Q: How can a small helical protein grip a surface that mixes charged arginines with greasy side chains and exposed loop backbone? That is the problem posed by a site on an RNA polymerase sigma-70 region 4 domain-containing protein from Chloroflexota.

The target sequence is: MSQREVLIMLAHAQWCAACRGRLVADPDAVFIGRALSAAEKEILTRLTEEDFTTPGTLARALEITVSEIQSYNEHPVARLRHF

The starting minibinder, 94 residues long, is: SSRIRRFSEEQKEELYGILMRLKFSAMRLYPRANPEDKEVISELIRTIYETIDAILENRFTESYLDQLERMAERVADPDLRRELEEAIEVIRRN

Backbone model:
């Protein structure tokens, strides 16, 4: 289980509109090489641009806490790992 | 292999750029690759991400370089393999 990978991707997608758009439009391409379970891929595939409106909206869509959504916001990996 | 090697911020920027270019080269080949090569390319992209993470988080060890070298032996596309080998050499020299 790679909760770290999901949180890294979400932290990046929250601030990088180009990568967010690619995740929403073509998630399978974004998933190449990422350590994601099938369940994690399914959850990420259901996300829409509207889910990224606020950290609260995203947290509700994923059924996790806002604290979790924001845990990687300042991490250099999340800021720099473009999709 | 267990010894952490730290890079300066300038080195991190250089290595990040090289590894990201390599990753995008691998991604460009993925759709046209046969199933066996798709698996190798996917593993390479994962290895690249892991190496970038280690460099940026100051936890890089020689084991990451060893893994990239093993991947170079498995990459079928000669241009991708050459680019991977060049990246390995840059990391080794830094």

A: Such a surface calls for matching charge and shape together, since burying a polar group without a partner is costly. All structures and outcomes here are computed, not measured. Each trial makes one or more swaps in the template, the best binder so far.

Q: What does F24E do in the binder's first helix?

A: It brings a large predicted gain and becomes the template. The starting design has no reliable placement on the target, whereas this one docks, with E24 just grazing target F83. So faint a contact does not explain the size of the gain.

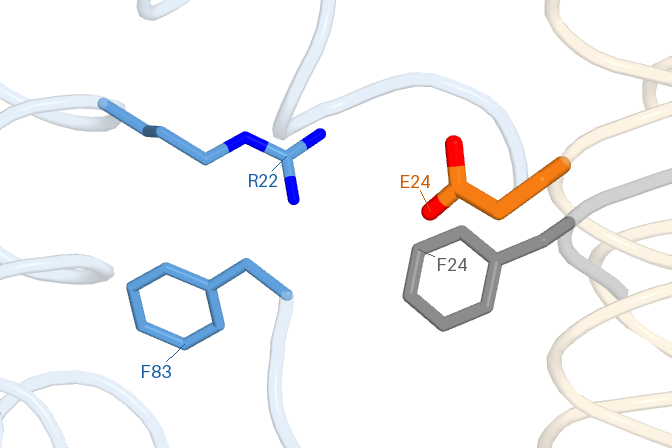
F24E is shown near target R22 and F83, with the old side chain gray, the new one orange and target residues blue. Each close-up shows one of several predicted models, with close polar atoms joined by dashes; the text goes by what most predictions agree on, which may be fewer bonds.

Q: And K23H, next door?

A: It underperforms badly in silico and is dropped. K23 donates a hydrogen bond to the backbone of target F83, while histidine finds no lasting partner. Binder R46 also loses its bond to the backbone of target G33. Lysine's reach and charged tip probably suit this end of the target chain.

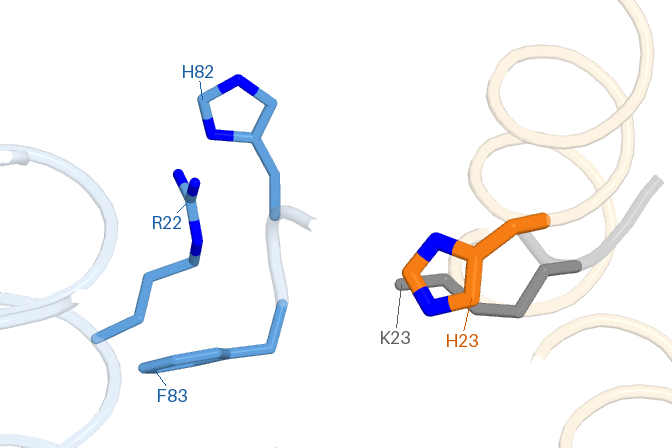
K23H is shown with target R22, H82 and F83.

Q: What about Y16V, earlier in that helix?

A: It comes out far ahead in the prediction and is kept. Tyrosine lies against target R81 and hydrogen-bonds to the backbone of L80 and H82; valine merely brushes L80. Elsewhere, however, binder E24 and D53 gain salt bridges to target R22 and R4, and binder Y49 gains a hydrogen bond to target R34. The smaller residue may let the whole binder settle differently.

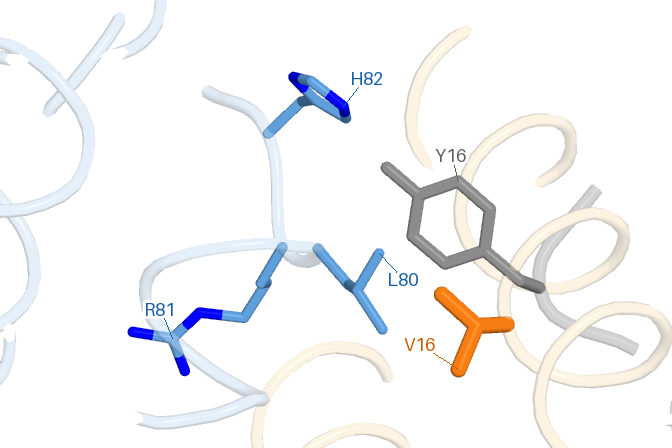
Y16V is shown with target L80, R81 and H82.

Q: How does E24D+I52K fare?

A: It is a large predicted loss, so the template stands. Aspartate, one carbon shorter than glutamate, loses the salt bridge to target R22. In the second helix, K52 trades isoleucine's packing against target R81 for a hydrogen bond to the H82 backbone. Shorter reach or added positive charge near arginine could be responsible, but the pair cannot separate them.

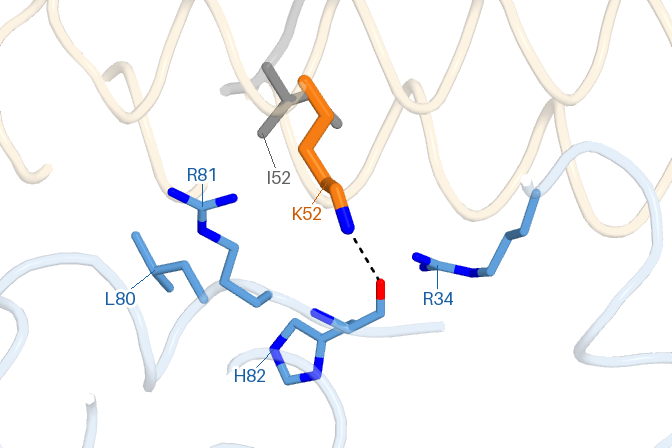
I52K is shown with target R34, L80, R81 and H82.

Q: What comes of M20L+R59S?

A: The pair is predicted to be harmless, but is not adopted. Leucine rests against target H82 as methionine does. Serine, in a binder loop, removes a positive charge near target R4, while binder D53 loses its bridge to that arginine. These effects may cancel, or each may be small.

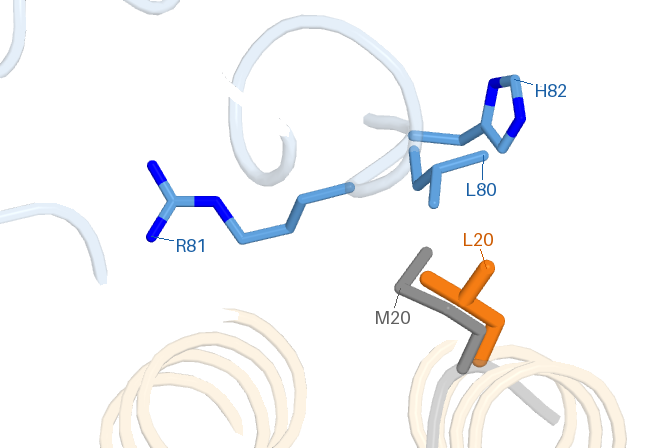
M20L is shown with target L80, R81 and H82.

Q: And S42R, in the second helix?

A: The prediction is level, and S42 stays. Serine skims target I32 and G33, while arginine packs against I32. The added contact brings no evident benefit.

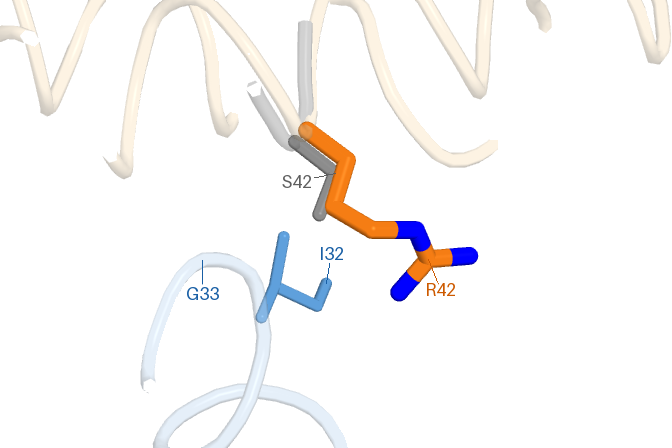
S42R is shown with target I32 and G33.

Q: What happens with Y49T, further along that helix?

A: It is inferior by the score and is set aside. Tyrosine spreads across target G33, R34 and R81 and hydrogen-bonds to R34; threonine keeps only R81. Arginine offers a greasy stem and a flat face as well as a charge, and threonine is probably too small to cover both arginines.

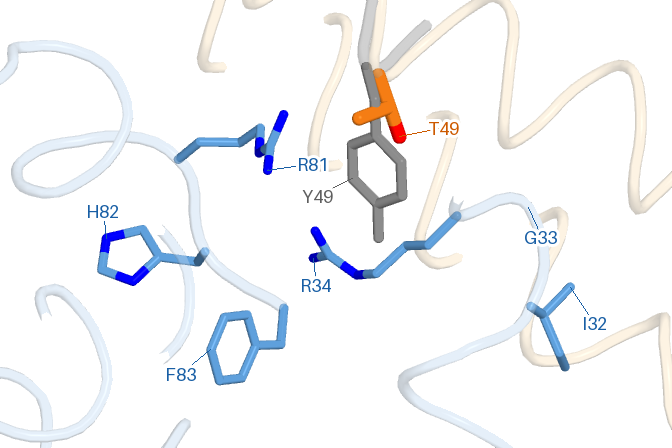
Y49T is shown with target residues including G33, R34 and R81.

Q: How about Y49D+D53Y?

A: This is predicted to be very harmful and is discarded. The binder no longer has a dependable docked position, so new contacts cannot be read. The swaps remove both the Y49 ring and the salt bridges from D53 to target R4 and R81, and neither swap can be blamed alone.

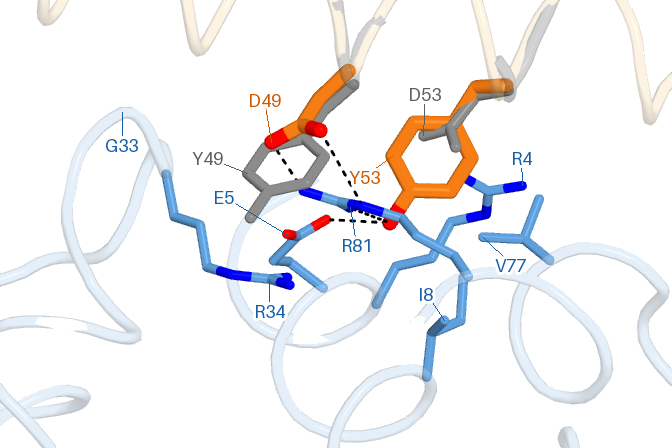
Y49D+D53Y is shown with target residues including R4, R34, V77 and R81.

Q: What does P78E do in the fourth helix?

A: It makes no real difference in silico and is not kept. Neither residue holds any contact with the target. The bridge from binder D53 to target R4 vanishes even with this remote swap, which suggests it is fragile and worth little.

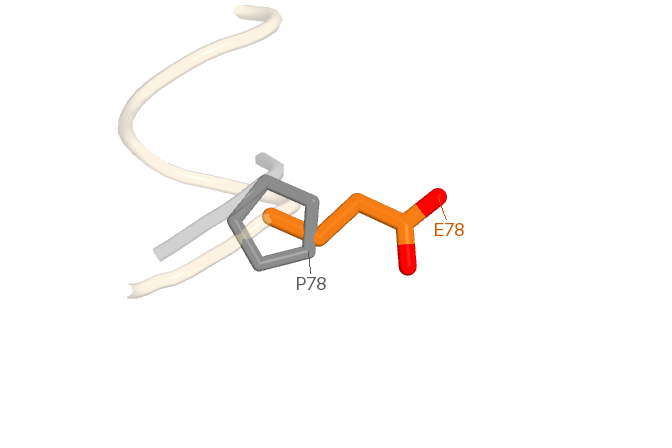
P78E is shown, with no target residue near enough to draw.

Q: And Y49L?

A: It ties with the template, which stays unchanged. Leucine cannot make tyrosine's hydrogen bond, yet still lies against target R34 and R81. Set beside threonine, this suggests that covering both arginines matters more than bonding to one.

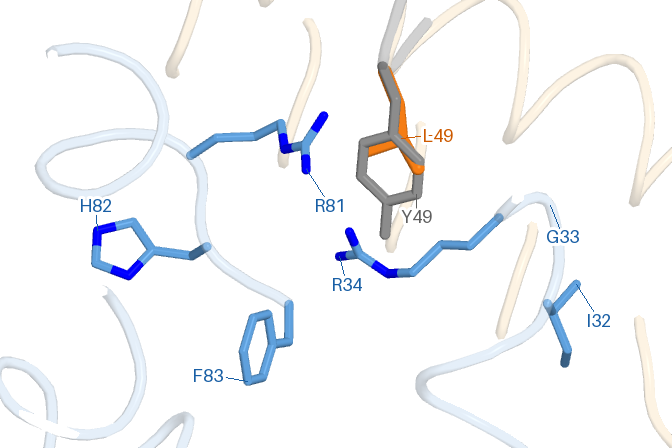
Y49L is shown with target residues including R34 and R81.

Q: What is the outcome of V16Y+L56F?

A: It comes out far behind in the prediction and is dropped. Y16 regains its bond to the backbone of target L80, but F56, in the second helix, touches only L80, where leucine also covers P76 and V77. Binder K23 and E24 lose their links to target F83 and R22. The earlier Y16V trial makes tyrosine a likely culprit, though phenylalanine may contribute.

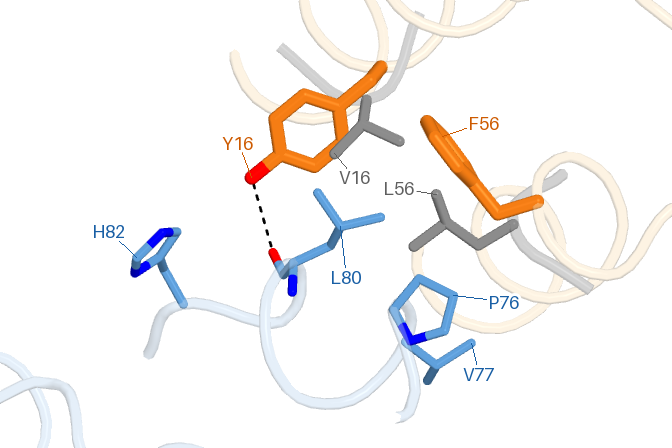
V16Y+L56F is shown with target P76, V77, L80 and H82.

Q: What about M20W+M27L, both in the first helix?

A: The pair outperforms in silico and becomes the template. Tryptophan keeps the packing against target H82 and adds a hydrogen bond to the F83 backbone, which methionine's side chain cannot donate. L27 holds target I32 but lets go of A29. The larger ring is a plausible cause, although neither swap is tested alone.

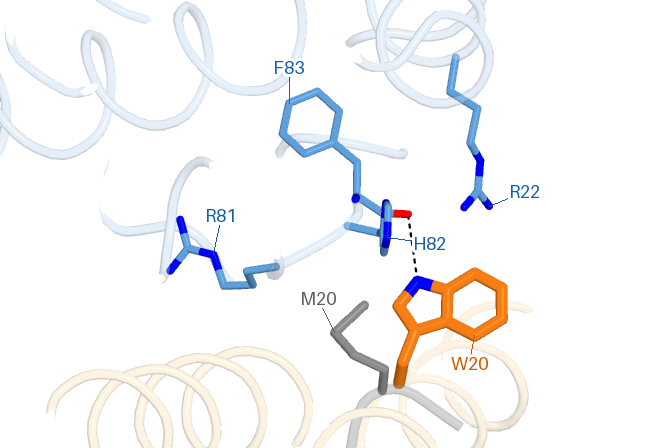
M20W is shown with target R22, R81, H82 and F83.

Q: How does S42T+Y49F compare?

A: It is predicted to be helpful, and both swaps carry forward. Threonine, with its extra methyl group, sits against target I32, which serine hardly reaches. Phenylalanine gives up the hydrogen bond to target R34 but still covers R34 and R81. Better nonpolar fit may explain the gain, which belongs to the pair.

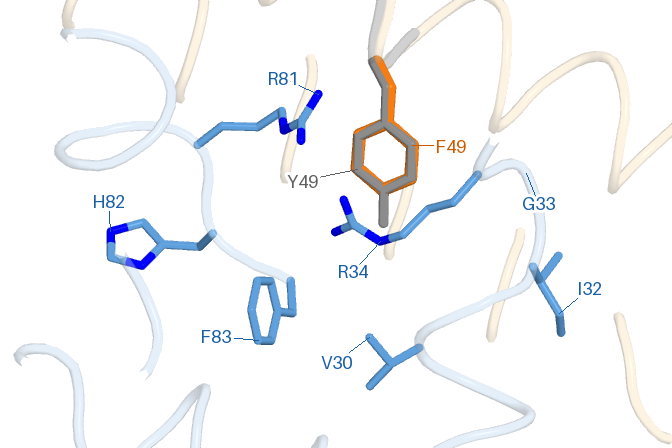
Y49F is shown with target residues including I32, R34 and R81.

Q: And F49Y+D53S?

A: The result is about even by the score, so the template holds. Tyrosine covers the same two arginines. Serine replaces aspartate's salt bridge to target R81 with a hydrogen bond and loses the packing against V77. A small, neutral polar partner for R81 seems tolerable, at least in this pairing.

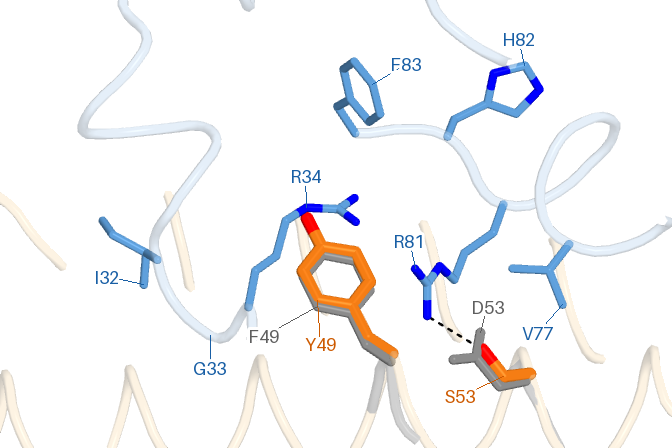
F49Y+D53S is shown with target residues including R34, V77 and R81.

Q: What does I45V do in the second helix?

A: It is predicted to be harmless, though I45 stays. Valine keeps contact with target G33 and loses I32, while binder W20 gains a bond to the backbone of target H82. Other binder residues also cover I32, which may cushion the loss.

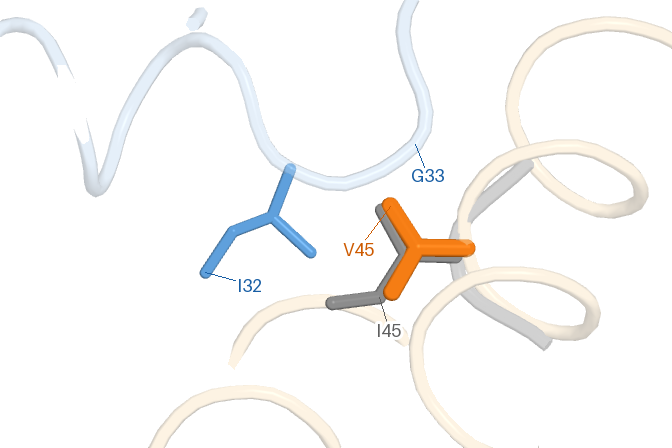
I45V is shown with target I32 and G33.

Q: What about D53L?

A: It is far inferior by the score and is rejected. Aspartate packs against target V77 and pairs with R81, whereas leucine only grazes R4, I8 and H75. Binder F49 also loses target R81, and binder E57 loses V77. Given the serine result, R81 probably needs a polar partner here, though not necessarily a charged one.

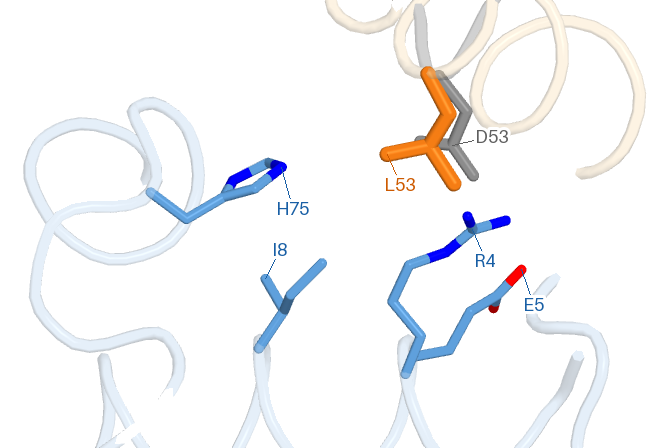
D53L is shown with target R4, E5, I8 and H75, with the old binder laid onto the new pose.

Q: How does Y30F+L56I fare?

A: It draws level in the prediction and is not adopted. F30, in the first helix, meets target I32 as tyrosine does, and I56 keeps leucine's contacts with target P76, V77 and L80. Binder E57 loses a hydrogen bond to target H75 at no apparent cost.

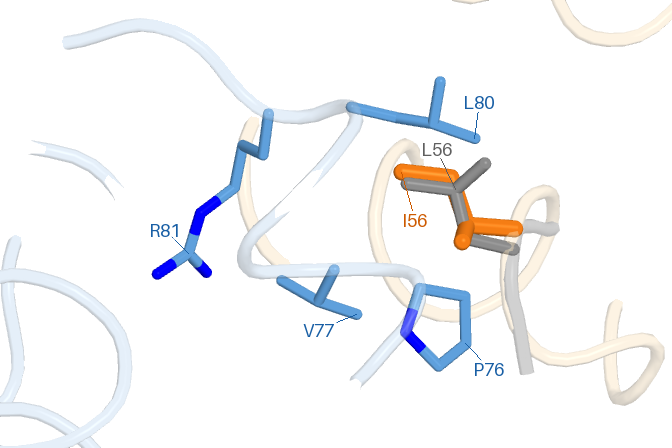
L56I is shown with target P76, V77, L80 and R81.

Q: Which design is best overall?

A: It is the one carrying Y16V+M20W+F24E+M27L+S42T+Y49F, which comes out far ahead of the start and has a confidently predicted interface.

Its sequence is: SSRIRRFSEEQKEELVGILWRLKESALRLYPRANPEDKEVITELIRTIFETIDAILENRFTESYLDQLERMAERVADPDLRRELEEAIEVIRRN

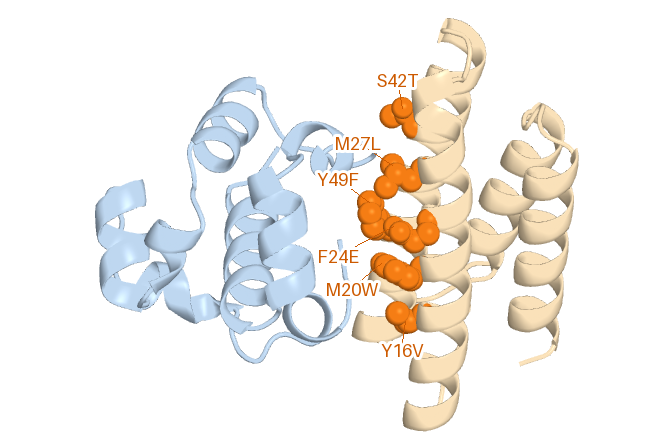
The whole final complex is shown with the target pale blue, the binder pale orange and side chains that differ from the start as orange spheres.

Q: What does this target want from a binder?

A: The predictions favor two helices that combine nonpolar packing with a few well-placed polar groups. On the first, K23 reaches the backbone of target F83, E24 pairs with target R22, and W20 rests against target H82. Position 16 does better with a small valine than with tyrosine. Binder L27 and Y30, joined by T42 and I45 from the second helix, gather around target I32.

On that second helix, the predictions favor a sizeable hydrophobic residue at 49 across target R34 and R81, with I52 and a small polar residue at 53 also meeting R81. Leucine or isoleucine at 56 covers target P76, V77 and L80, and nearby binder E57 pairs with target R4.

They disfavor histidine at 23, phenylalanine at 24, threonine at 49 and leucine at 53. E24D+I52K, Y49D+D53Y and V16Y+L56F are also best avoided, though that evidence applies to pairs. An extra hydrogen bond alone is a poor guide to predicted binding, because a swap can gain one while the rest of the interface loses its fit.